Reading a minibinder's interface with Immunity protein 22

A phenylalanine on a helix of Immunity protein 22, from Bacillales, offers its ring to a cluster of nonpolar side chains on a 63-residue minibinder. The site also includes a strand that pairs with the binder, an acidic loop and an aromatic patch. All structures and outcomes here are computed predictions, untested by experiment.

The target sequence is MEKKGYVSMFIGDVSSFEELESYVMQSYTEDGDWVNSQFEKDFSIEYYDEDFLEVEFYNEPSNDLRVILKGFSYDEKIIPGFIGICGEYLDQEVNSVILLYNFAYDGTVKETNRFRFLGALPYM

The starting binder is PTWTRGIDPDGNPVYMREIESDGRRYAVIVVDSGNLRMFIVDIDEPERALPDERRDRLDLFLR

Binder Leu36 and Met38, on the fourth strand, make backbone hydrogen bonds with target Phe57 and Val55, and join binder Val30 against that phenylalanine, Phe17. Each mutant is made from and compared with the reference, the best design so far.

What does Leu50Pro do in the loop after the binder's fourth strand? It ranks about level with the reference and is not kept. Like leucine, proline lies against the target's aromatic patch of Phe52, Tyr74, Tyr101 and Tyr123. New hydrogen bonds, from its backbone to Tyr74 and from binder Ser21 to target Glu50, bring no evident benefit.

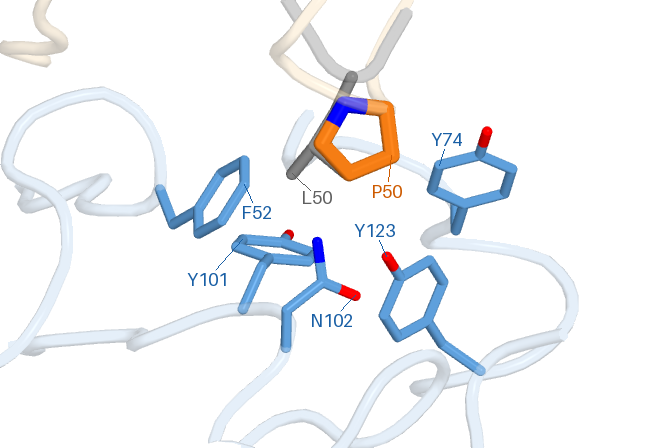
Leu50Pro, with the old side chain gray, the new one orange, and target Phe52, Tyr74, Tyr101 and Tyr123 blue. The close-ups each come from a single predicted structure, whose polar contacts are dashed; the text goes by what most predictions agree on, which may be fewer bonds.

How does a smaller, branched side chain fare there, in Leu50Val? The prediction hardly moves, so leucine stays. Valine reaches target Phe52 and Tyr74 but loses Tyr101 and Tyr123, suggesting that covering the whole patch is unnecessary.

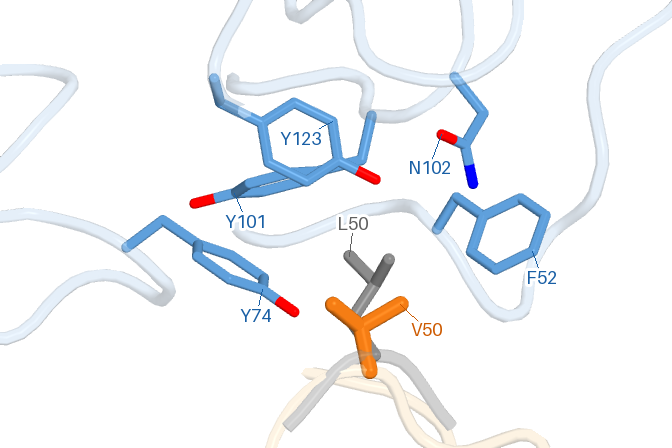
Leu50Val beside target Phe52, Tyr74, Tyr101 and Tyr123.

And an aromatic ring, in Leu50Phe? This mutant is neither superior nor inferior by the score, and is set aside. The ring meets the same target aromatics as leucine, while binder Arg48 loses its salt bridges to target Asp49 and Asp51. The position seems to accept nonpolar residues of quite different sizes.

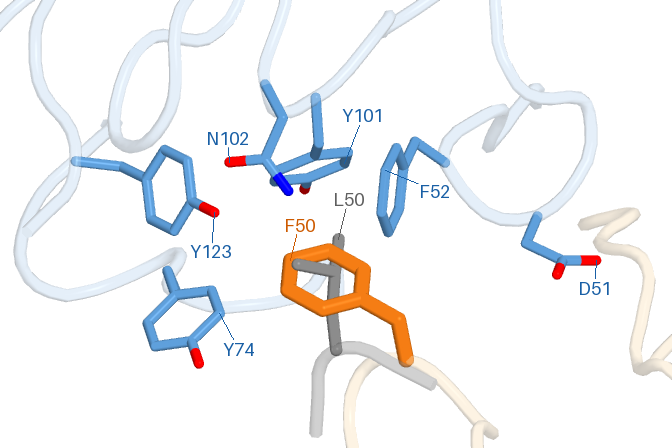
Leu50Phe with target Asp51, Phe52, Tyr74, Tyr101 and Tyr123.

What follows from Arg37Lys, on the binder's fourth strand? Predicted binding is much the same, and arginine remains. Lysine preserves the salt bridge to target Glu56 and the contact with Phe72, but gives up the packing against Gly71 and the hydrogen bonds to the Lys70 and Gly71 backbone. A positive charge on a long chain may be enough here.

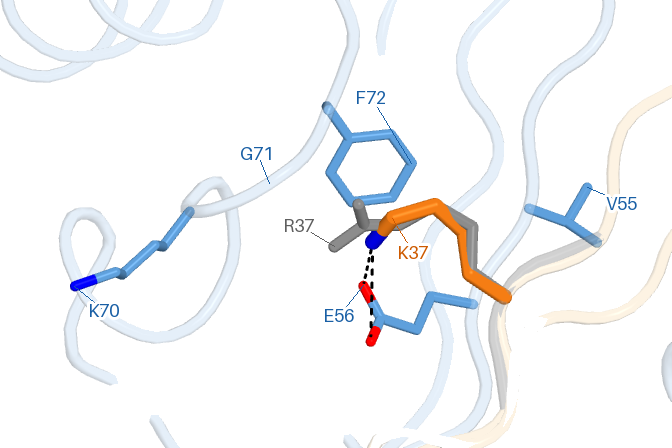
Arg37Lys near target Glu56, Lys70, Gly71 and Phe72.

What happens when its neighbour turns polar, in Leu36Gln? The ranking holds steady, as does the reference. Glutamine rests on target Phe17 as leucine does and retains the backbone pairing with Phe57, a bond that involves no side chain. Binder Leu50 also picks up a contact with target Ser73.

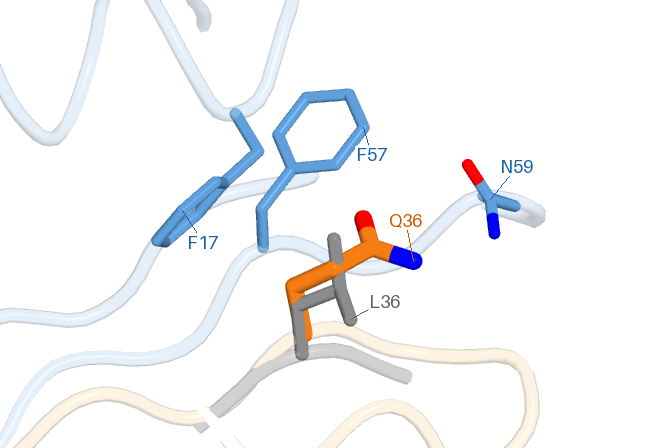
Leu36Gln with target Phe17, Phe57 and Asn59.

Does Glu20Val, on the binder's second strand, change the result? Not appreciably, and the edit is dropped. The backbone hydrogen bond to target Tyr28 gives way to a glancing contact, while binder Ser21 gains a hydrogen bond to target Glu50. These changes may offset each other, or both may matter little.

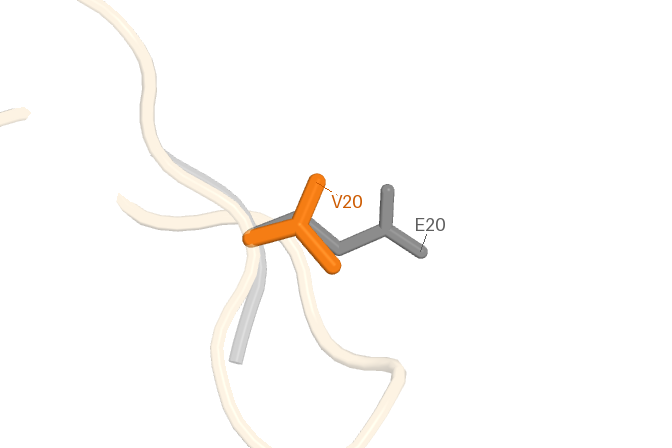
Glu20Val, with no target residue close enough to draw.

What about Trp3Asn, in a loop near the binder's amino terminus? It comes out even in the prediction and is not carried forward. Tryptophan only brushes target Glu21, and asparagine has no lasting contact with the target, so the large ring probably contributes little to the interface.

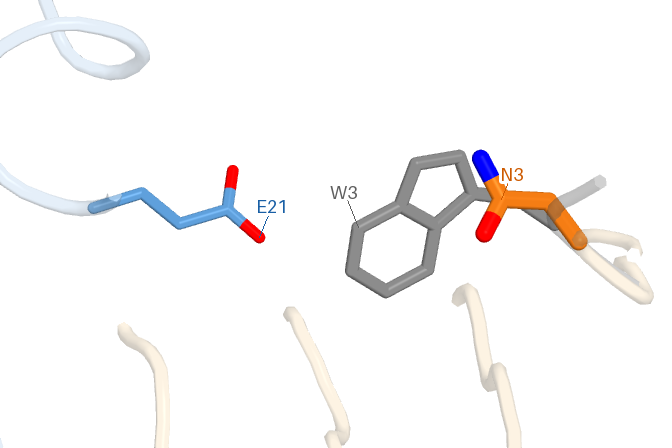
Trp3Asn and target Glu21.

Back on the fourth strand, how does Leu36Ile compare? The modelled interaction is about as strong as before, leaving leucine in place. Moving the side chain's branch point preserves both the contact with target Phe17 and the backbone pairing with Phe57.

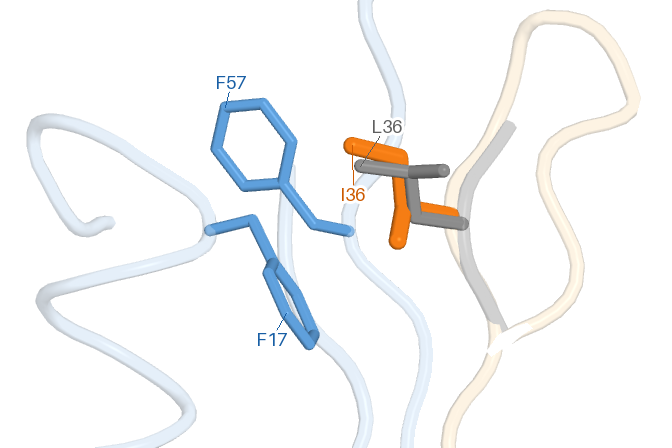
Leu36Ile next to target Phe17 and Phe57.

What comes of Tyr26Lys, on the binder's third strand? The modelled interaction gets stronger, and this mutant becomes the reference. Tyrosine only skims target Glu50 and Asp51, whereas lysine lies along Glu50 and forms salt bridges with both. A flexible, positive side chain suits this acidic loop, which probably explains the gain. Binder Ser21 also hydrogen bonds to Glu50, though that bond appears in earlier mutants without lifting their rank.

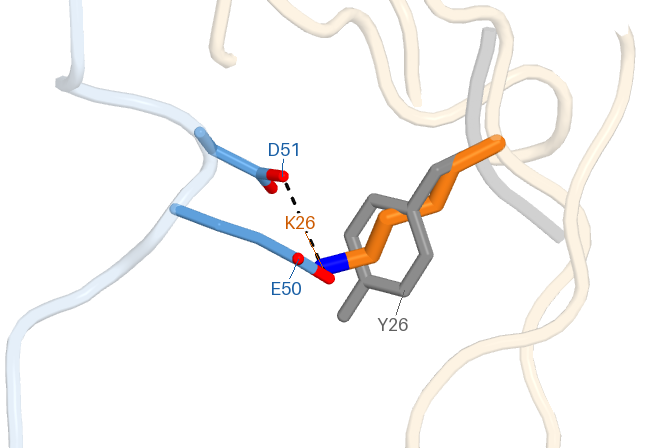
Tyr26Lys beside target Glu50 and Asp51.

How does Arg54His, in the binder's helix, turn out? It ranks higher and joins Lys26 in the reference. Arginine makes a salt bridge with target Glu54 and a hydrogen bond to the Asp51 backbone; histidine loses both but still sits against Glu54. Elsewhere, binder Leu50 regains a contact with target Tyr123. A more compact residue may fit better, but the contacts do not clearly explain the improvement.

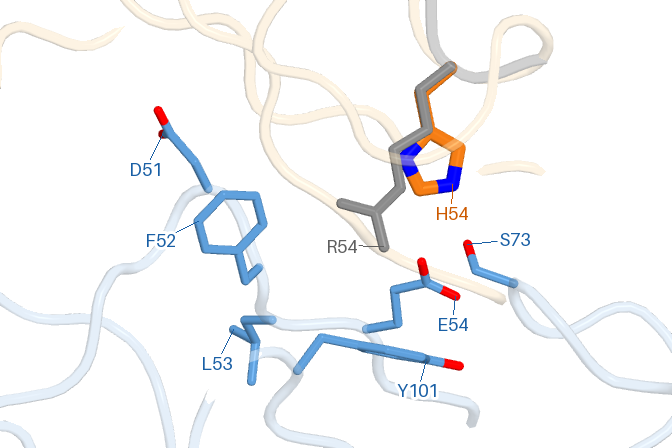
Arg54His among target Asp51, Phe52, Glu54 and Ser73.

What is the effect of Pro51Ser, in the binder loop before that helix? The mutant is expected to be a stronger binder and becomes the reference. Proline presses against target Ser73, while serine only grazes Ser73 and Tyr74. Next door, binder Leu50 gains a backbone hydrogen bond to Tyr74. Binder Arg37 moves its salt bridge from target Glu56 to Glu54, which it now lies against, and releases the Lys70 backbone; binder Asn35 loses a hydrogen bond to Glu56. Removing proline's rigid ring may let the loop settle differently, though no single contact can take the credit.

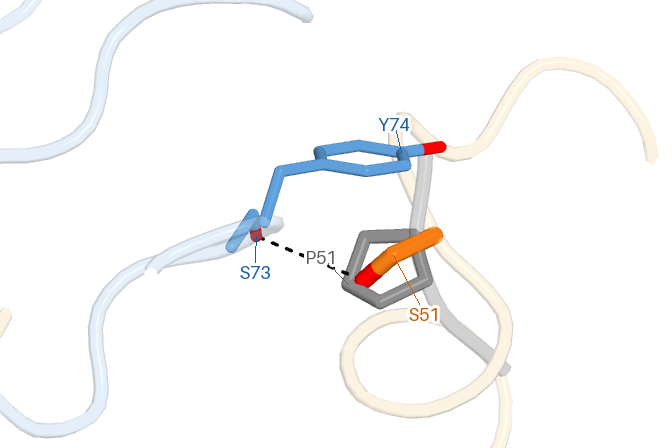
Pro51Ser with target Ser73 and Tyr74.

Where does Glu53Ser, in the binder's helix, place? Roughly alongside the reference, so it is not adopted. Glutamate scarcely reaches target Gly71, and serine makes no consistent contact. Binder Arg37 recovers its links to target Glu56 and the Lys70 backbone, to no apparent advantage.

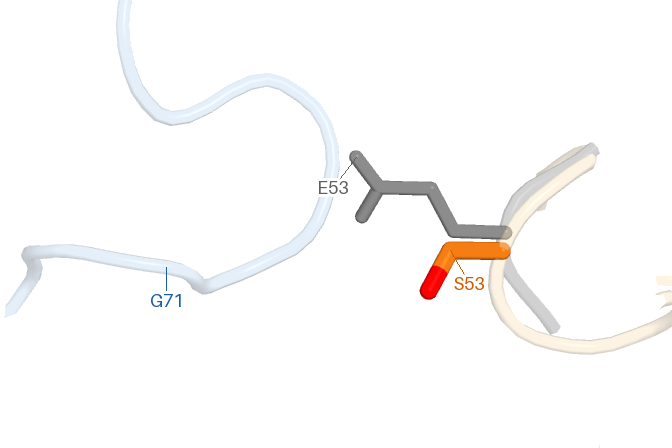
Glu53Ser and target Gly71.

What does shortening a fourth-strand side chain do, in Leu36Val? Expected binding is essentially unchanged, and leucine is retained. Valine still touches target Phe17 and pairs with the Phe57 backbone, like every residue tried here. Binder Arg37 again recovers its bonds to target Glu56 and Lys70.

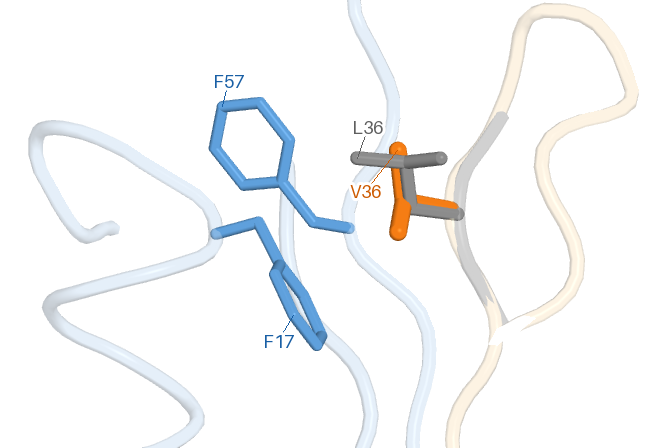
Leu36Val near target Phe17 and Phe57.

How does the prediction respond to Ser21Arg, on the binder's second strand? It scarcely shifts, and serine stays. Serine's hydrogen bond to target Glu50 becomes a salt bridge, and arginine also lies against Tyr28 and Glu50 and bonds to the Gln26 backbone. With binder Lys26 already engaging Glu50, another positive charge may be redundant.

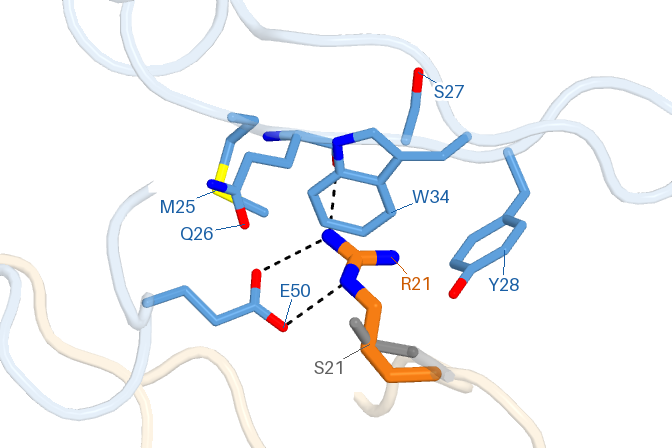
Ser21Arg with target Gln26, Tyr28 and Glu50.

What if the binder's helix takes an amide, in Glu53Asn? The result is close to a tie, and the reference stands. As with serine, the faint touch on target Gly71 disappears and binder Arg37 regains its bonds to target Glu56 and Lys70. Position 53 appears peripheral.

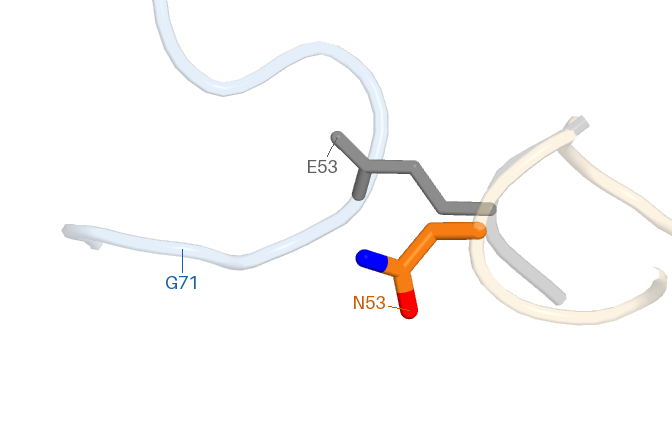
Glu53Asn and target Gly71.

How does Arg17Lys do on the binder's second strand? It comes out neither ahead nor behind, so arginine is kept. Either residue forms a salt bridge with target Glu21, suggesting that their shared charge is sufficient. Binder Lys26 loses its packing against target Glu50 but retains its salt bridges.

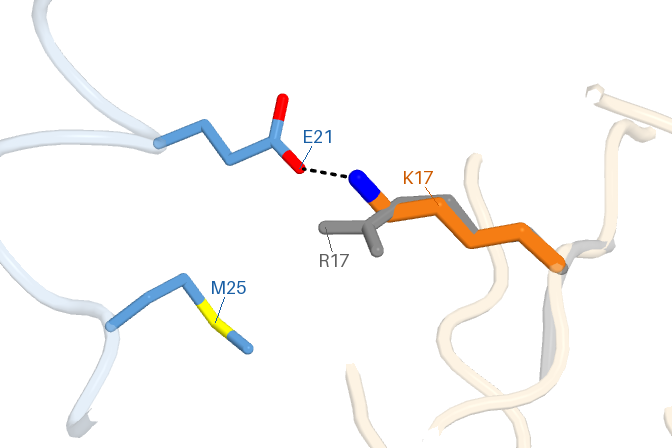
Arg17Lys beside target Glu21 and Met25.

Which design ranks highest overall? The one carrying Tyr26Lys, Arg54His and Pro51Ser, which comes out far ahead of the start and has a confidently predicted interface.

Its sequence is PTWTRGIDPDGNPVYMREIESDGRRKAVIVVDSGNLRMFIVDIDEPERALSDEHRDRLDLFLR

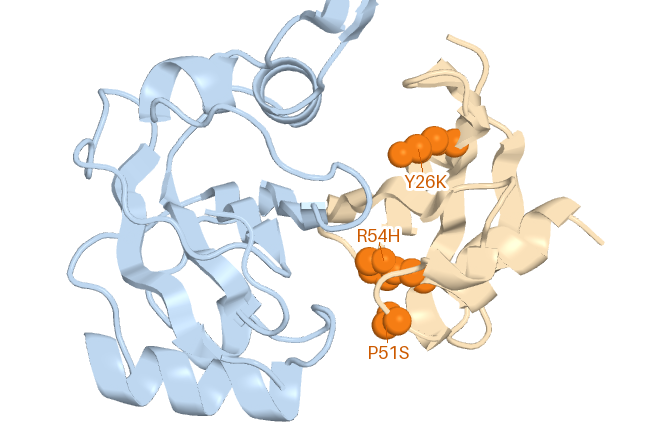
The final complex, with the target pale blue, the binder pale orange and side chains that differ from the start as orange spheres.

What does this target want from a binder? The predictions favor a strand that pairs with target Val55 and Phe57, with binder Val30, Leu36, Met38 and Ile40 covering the nonpolar surface around target Phe17 and Met25. Of these, only position 36 is varied, and it accepts glutamine, isoleucine or valine. At the aromatic patch, binder position 50 does about equally well with each nonpolar residue tried.

Around this core, the predictions favor positive side chains facing the target's acids: lysine at binder position 26 for Glu50 and Asp51, and arginine or lysine at positions 17 and 37. Binder Arg48 also bridges to the acidic loop. They prefer serine to proline at binder position 51, and histidine at 54, which in the final model hydrogen bonds to target Glu54 and Ser73.

The choices to avoid are therefore tyrosine at 26, proline at 51 and arginine at 54, despite the last one's salt bridge. Adding contacts for their own sake is also a poor guide, since arginine at binder position 21 reaches more of the target without any predicted gain.